# Designing an antibody Fv against a cupin protein

The target is a mannose-6-phosphate isomerase-like protein (cupin superfamily) from Enterobacterales.

Target sequence: MNTGSLAKIALELPEVWQSLILGKVGGANIKLIKMGGPGIPDESHADFDELLVVIEGEMALIVDGQAVILKAGDFYLIPKGASHRVPPGSHGTLLLIDRA

Starting Fv, numbered sequentially along each chain: VH: QVQLVQSGAEVKKPGASVKVSCKASGYTITSFDMHWVRQAPGQGLEWMGTIVRSNGNANYAQKFQGRVSMTRDTSTSTVYMELSSLRYEDTAVYYCARFLKERRDPDTGQTVIDPDYWGQGTLVTVSS VL: QSVLTQPASVSGSPGQSITISCTGTSSDDGYFLEMSWYQQHPGKAPKLMIYEVSKRPSGVSSRFSGSKSGNTASLTISGLQAEDEADYYCFSYTVKYGSVFGGGTKLTVL

A model of the two together, with the target as the first chain:
């Protein structure tokens, strides 16, 4: 898939929080996620940073105990090792860039 | 089994500093944040700050910024809270706490719940 | 000035249900992520009763339940017992103020 609308593709995804790999750039995966009501439990990634970009809607996020709300056009670069989780209530379209 | 054991009660004069220790056992302290919470006599709980697990840096409540320092020694599995320029109103019980964490096990994909643990509390009395 | 407002006290009779409220501000400054409830008996460390609005840690009686509607979280204790007499604190992560406890509610069992 070389071109498309992120928001339209996300609407067609069958499940929330299940990523679709759009492609790879320089060893990074480019993933698309439809956000939904249930959250994501705490995670951390020892080996890589993770970029979150909200395309549409709103994402609630707690990183290393700090509460953040990301709106459309906002990003958060989660450093390797940082604890992060997604509380319930996020919605919309999320672009995620991490290592394969 | 997880335990958080704090240093003993202290009596300090106004203007002094106090350093309270919290020794953790039964887990790796770099795997969890550590919180400091105090309670003045007859008063409610007050969050003071958090030592971030991944880097050992601390986030402080604005009220204590400039007077508090929270540090971690991974070699002894001990965290510290130091409060300077003590006042009479700093008389309180000081707790260290590891808050509950719900996380996904990366190997199994299953949800794991790590329960909360609190130290026994350290009474700091500021009197002349 | 707590950004999480609780009633100072509530009371109930044994066997009854009671509810304790915890209300956050509605401004962008007061975004509240998750709600937890702690019970504290005199001279003891707090005990977590509810996390993530409505979940119970292992070992907490099903008489304790949590809910949230808008900016107000509620702790409900059914089948009230004498040992439920304690102070109760809500706790949340806030966007502007960091982590914060509510002012606390004293529950009296009459």

All structures and outcomes here come from computational predictions, not from measurements of binding.

## Trial 1

What happens when CDR-L1 takes the mutation VL L33S?

Result: It is predicted to impair binding. The leucine lies against target A60, I62, A67 and P87, whereas serine only grazes target P88. A small polar side chain probably leaves this hydrophobic patch uncovered, and minor gains elsewhere do not compensate. The starting design remains the running best.

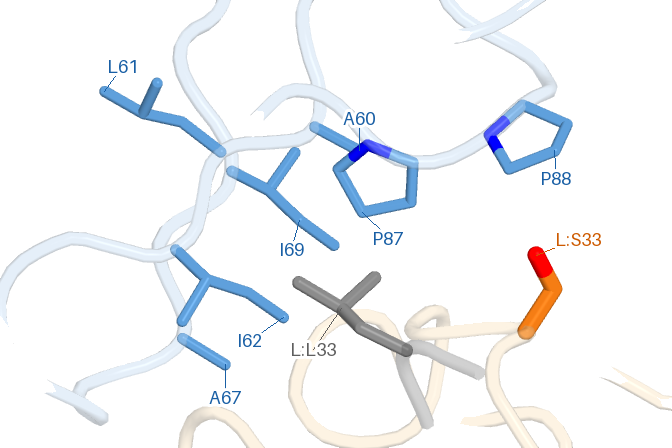
VL L33S near target A60, I62, A67 and P87, with the old side chain gray, the new one orange and target residues blue. Throughout, dashed lines are the polar contacts of just the one model drawn; the discussion ignores those that don't recur across predictions.

## Trial 2

How do VH N59S in CDR-H2 and VH R103A in CDR-H3 fare together?

Result: The pair is predicted to be neutral and is not kept. Serine loses most of the asparagine's contact with target Q66, while alanine still meets target D42 as arginine did. VH R53 trades a hydrogen bond to target S44 for a salt bridge with target D42. Either the original side chains matter little, or the changes offset one another.

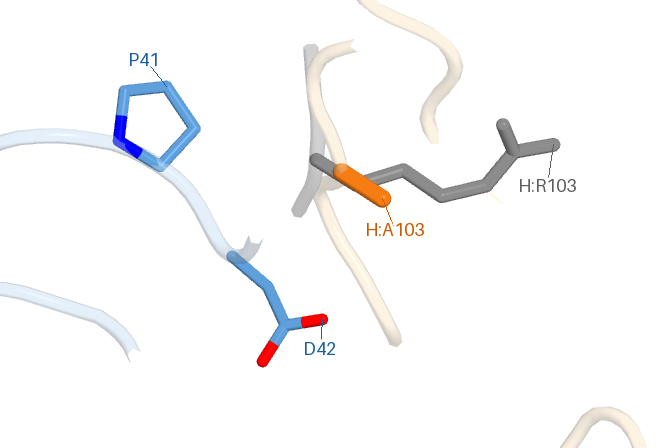
VH R103A beside target P41 and D42.

## Trial 3

What does shortening an acidic side chain in CDR-L1, with VL E34D, do?

Result: The mutant is a better predicted binder and becomes the running best. Aspartate keeps the salt bridge with target R85 and the contact with target P87, but no longer reaches target I62. The shorter side chain may hold the charge pair with less flexibility, and further from a hydrophobic residue. Other contacts shift too, including a new hydrogen bond from VH S54 to target D64, so the cause is uncertain.

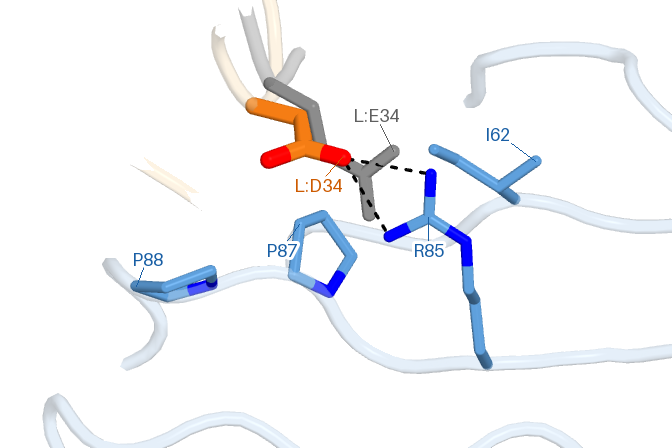
VL E34D with target I62, R85, P87 and P88.

## Trial 4

Does VH E102Y, an acid-to-aromatic change in CDR-H3, alter the prediction?

Result: Predicted binding is about the same, and the running best stands. Both residues touch target P41 and form a backbone-to-backbone hydrogen bond with target D42. That bond needs no particular side chain, which may explain why such different residues are tolerated.

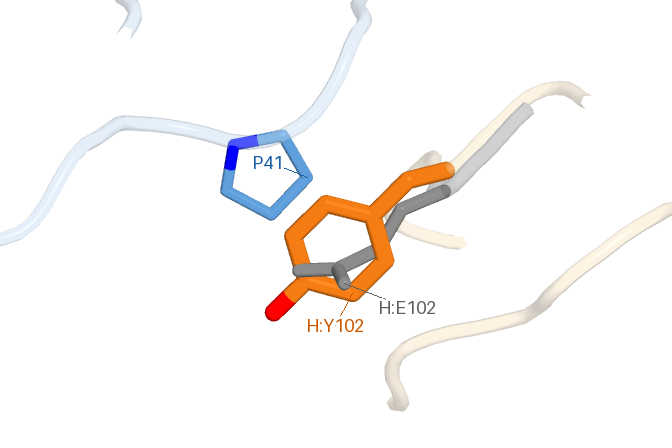
VH E102Y next to target P41.

## Trial 5

What follows from VL V95T in CDR-L3?

Result: The mutation is predicted to be beneficial and joins VL D34 in the running best. In the previous best, valine touches target A67; threonine touches both A67 and V68, and VL Y31 gains contact with target K71. Threonine keeps valine's branched shape but replaces a methyl with a hydroxyl, which may suit a partly exposed spot on this strand. Valine also reached target V68 in the starting design, so that contact is an incomplete explanation.

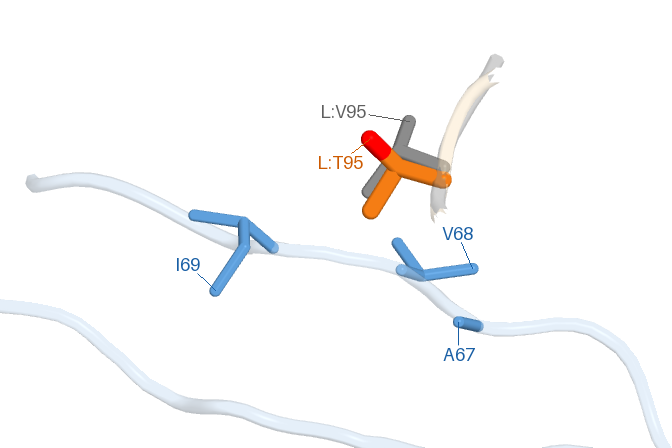
VL V95T alongside target A67, V68 and I69.

## Trial 6

What is the effect of the adjacent CDR-L3 mutations VL Y93H and VL T94V?

Result: Together they are predicted to be strongly deleterious and are discarded. Histidine retains the tyrosine's contact with target I62 and adds a hydrogen bond to target R85, while either residue at VL 94 just brushes target A67. Elsewhere, VL L33 loses target P87, VL Y31 loses target K71, and VH R53 sits less closely against target S83. These losses suggest a disturbed fit, but this trial cannot assign it to either mutation.

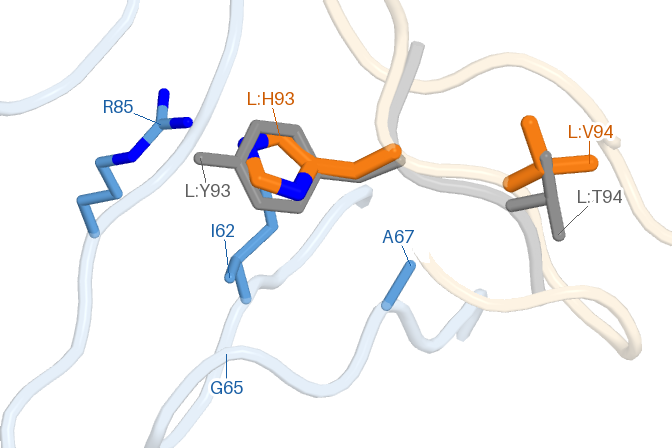
VL Y93H and VL T94V with target I62, G65, A67 and R85.

## Trial 7

How does the design respond to VH T111I in CDR-H3?

Result: The change is predicted to be neutral, so threonine stays. Isoleucine turns a faint contact with target P41 into a firmer one. Although this is a reasonable nonpolar pairing, it appears too peripheral to matter.

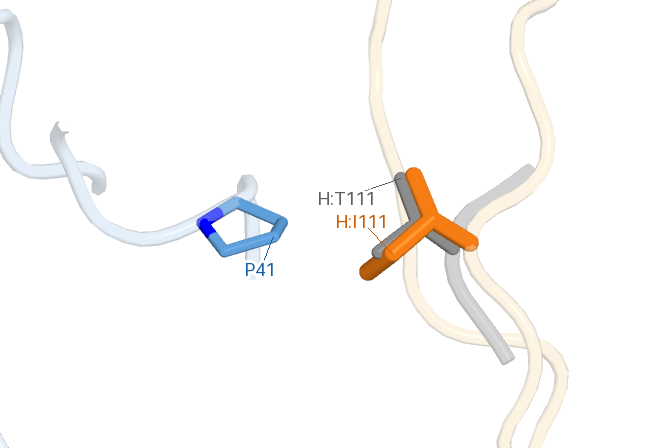
VH T111I near target P41.

## Trial 8

What does VL Y93H do by itself?

Result: It gives a poorer predicted binder and is not kept. Histidine again touches target I62 and hydrogen-bonds to target R85, but VH N59 loses contact with target Q66, and VL Y31 with target K71. The larger tyrosine ring may support the surrounding fit in a way that an extra hydrogen bond cannot replace. The drop is smaller than in trial 6, suggesting that VL T94V added to the cost there.

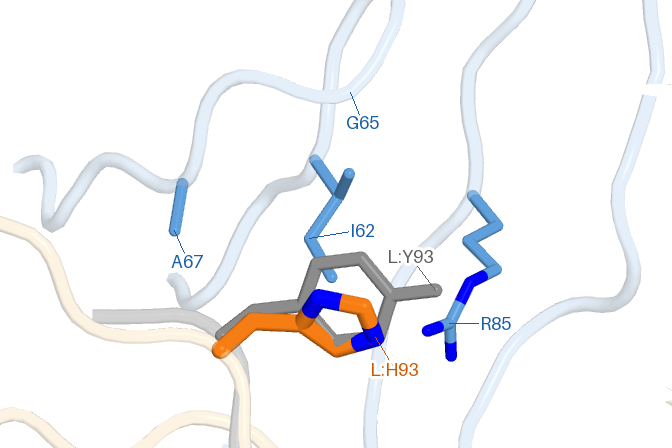
VL Y93H with target I62, G65, A67 and R85.

## Trial 9

What comes of combining VH R104G in CDR-H3 with VL T95S in CDR-L3?

Result: The combination is predicted to impair binding severely, and the running best is unchanged. Glycine gives up the arginine's slight contact with target P41 and D42. Serine, lacking threonine's methyl, leaves target V68 and scarcely reaches target A67, and VL Y31 loses target K71. Reduced contact along the strand is a plausible cause, but glycine could also loosen CDR-H3.

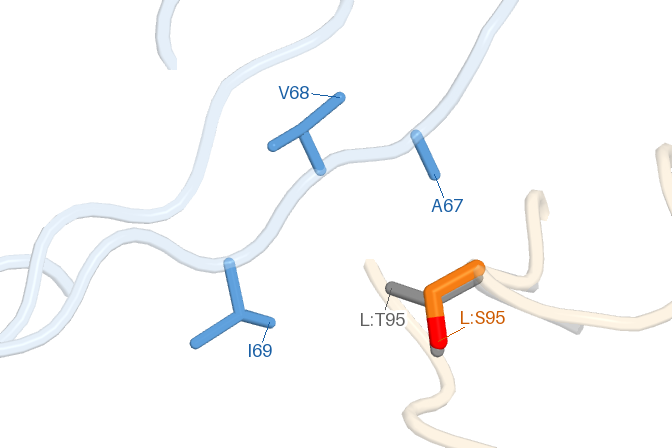
VL T95S alongside target A67, V68 and I69.

## Trial 10

How does an aromatic residue fare in CDR-H3 with VH R104Y?

Result: Predicted binding is essentially unchanged, and arginine is retained. Both side chains only skim target P41 and D42. The positive charge therefore seems dispensable here, though this does not show whether glycine would be tolerated.

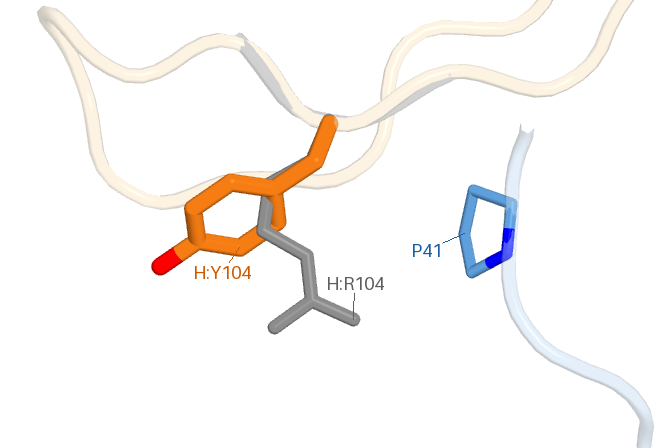
VH R104Y near target P41.

## Trial 11

What happens when CDR-H2 receives both VH R53E and VH N55H?

Result: The pair is predicted to be neutral and is not carried forward. Glutamate still rests against target S83, but loses the arginine's hydrogen bond to it and replaces the salt bridge to target D42 with a like-charge approach. Histidine, like asparagine, hardly meets target D64. New contacts from VH R103 and the VH R104 backbone to target D42 may compensate, although VL Y31 and VL D34 each lose contact elsewhere. The contacts do not fully explain this tolerance of charge reversal.

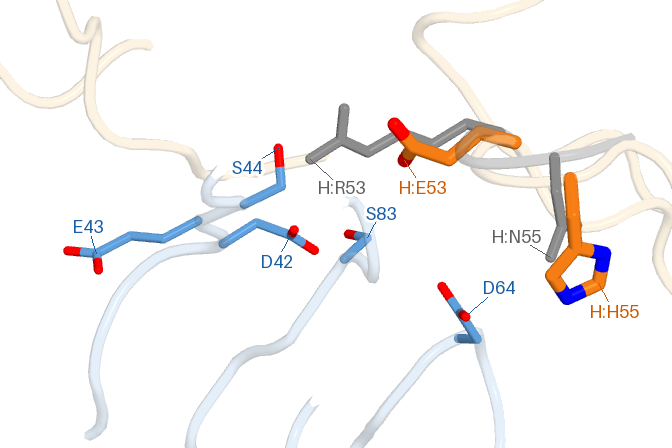
VH R53E and VH N55H with target D42, E43, S44, D64 and S83.

## Trial 12

What is the outcome of introducing VH R103Y in CDR-H3 and VL V53Y in CDR-L2?

Result: The pair is predicted to improve binding, and both mutations enter the running best. VH Y103 lies against target D42, which arginine only grazed. VL Y53 reaches target P88, whereas valine made no consistent contact with the target. Aromatic rings often stack well against proline, and both tyrosines may add buried surface. Neither is tested alone, so the credit belongs to the pair.

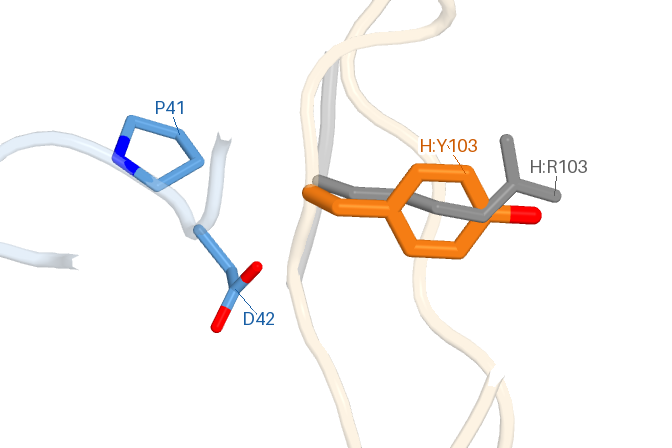
VH R103Y beside target P41 and D42.

## Trial 13

How do VL Y53L in CDR-L2 and VL T95S in CDR-L3 perform together?

Result: They make a much poorer predicted binder and are dropped. Leucine keeps the contact with target P88, while serine again loses target V68 and most of its contact with target A67. VL T95S is shared with the large decline in trial 9, making it the likelier cause. It is never isolated, however, and losing the aromatic ring may also matter.

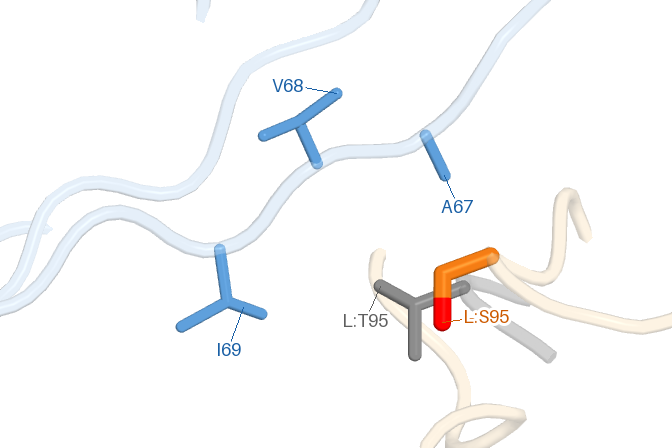
VL T95S with target A67, V68 and I69.

## Trial 14

What does VH T111I do in the current running best?

Result: Once more it is predicted to be neutral and is left out. Threonine now has no persistent target contact, and isoleucine only brushes target P41. Extra hydrophobic bulk seems to offer little at this margin.

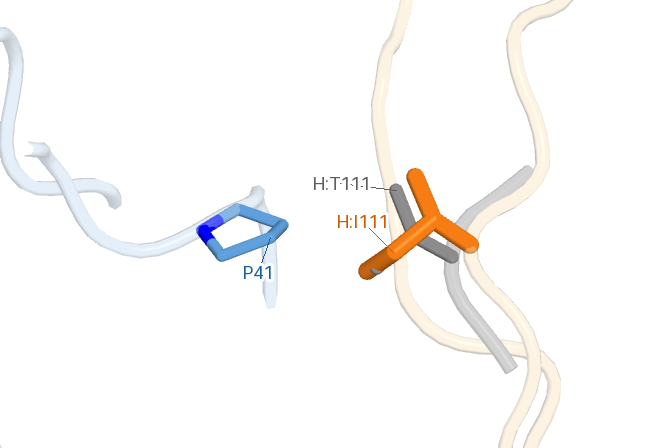
VH T111I near target P41.

## Trial 15

What is the effect of adding a methylene group in CDR-H3 with VH V112I?

Result: There is no appreciable change in predicted binding, and valine stays. Neither residue makes lasting contact with the target, so a conservative change probably has little to act on.

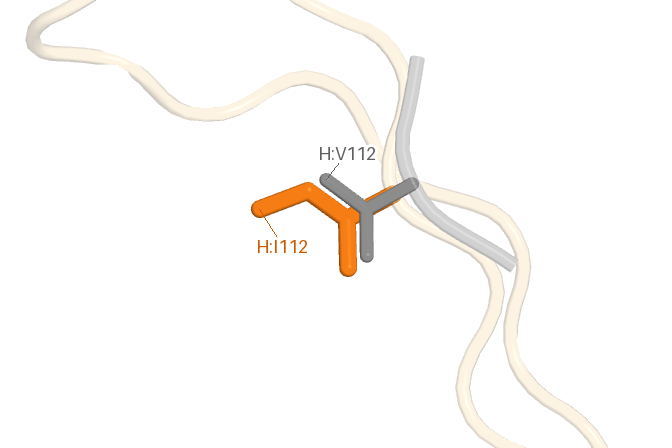
VH V112I, with no target residue close enough to be drawn.

## Trial 16

How does the isomeric swap VL L33I in CDR-L1 fare?

Result: It is predicted to be neutral, and leucine is retained. Leucine covers target A60, I69 and P87, while isoleucine covers target A60, I62 and A67. Alongside the serine result, this suggests that the patch needs hydrophobic bulk but accepts different shapes.

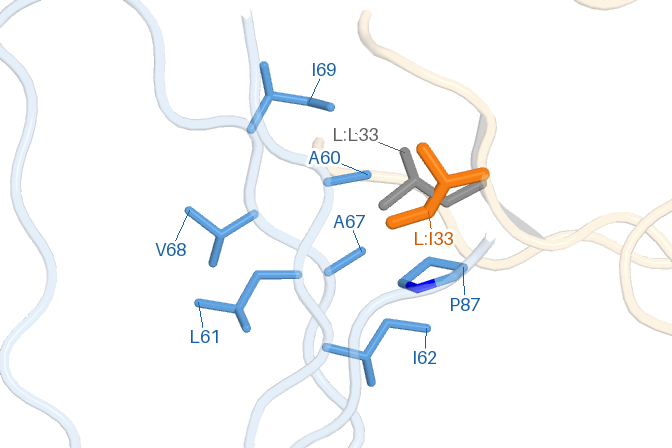
VL L33I among target A60, I62, A67, I69 and P87.

## The final design

The overall best comes from trial 12 and carries VL E34D, VL V95T, VL V53Y and VH R103Y. It is a far better predicted binder than the starting design, and its interface is modelled with confidence.

Final sequences: VH: QVQLVQSGAEVKKPGASVKVSCKASGYTITSFDMHWVRQAPGQGLEWMGTIVRSNGNANYAQKFQGRVSMTRDTSTSTVYMELSSLRYEDTAVYYCARFLKEYRDPDTGQTVIDPDYWGQGTLVTVSS VL: QSVLTQPASVSGSPGQSITISCTGTSSDDGYFLDMSWYQQHPGKAPKLMIYEYSKRPSGVSSRFSGSKSGNTASLTISGLQAEDEADYYCFSYTTKYGSVFGGGTKLTVL

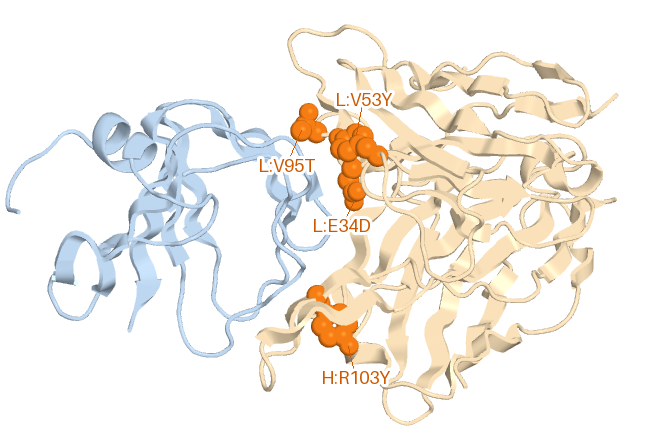
The final complex, with the target pale blue, the binder pale orange and side chains that differ from the start as orange spheres.

## What this target wants from a binder

The predictions favor VL side chains that cover the target's nonpolar strand surface and nearby prolines. VL 33 suits leucine or isoleucine around target A60. VL 93 prefers tyrosine to histidine against target I62, and VL 95 does best with threonine along target A67 and V68. Beside these, VL 34 favors aspartate over glutamate opposite target R85. Tyrosines at VL 53 and VH 103, meeting target P88 and D42 respectively, are favored as a pair.

CDR-H2 and CDR-H3 supply polar contacts around target D42, D64, Q66 and S83, but appear more permissive. The substitutions tried at VH 102, 111 and 112, and tyrosine at VH 104, bring no predicted gain.

The predictions argue against serine at VL 33, histidine at VL 93 and, less certainly, serine at VL 95. Valine at VL 94 and glycine at VH 104 also warrant caution, though each appears only alongside another mutation. On this surface, keeping a close nonpolar fit seems to count for more than adding a hydrogen bond.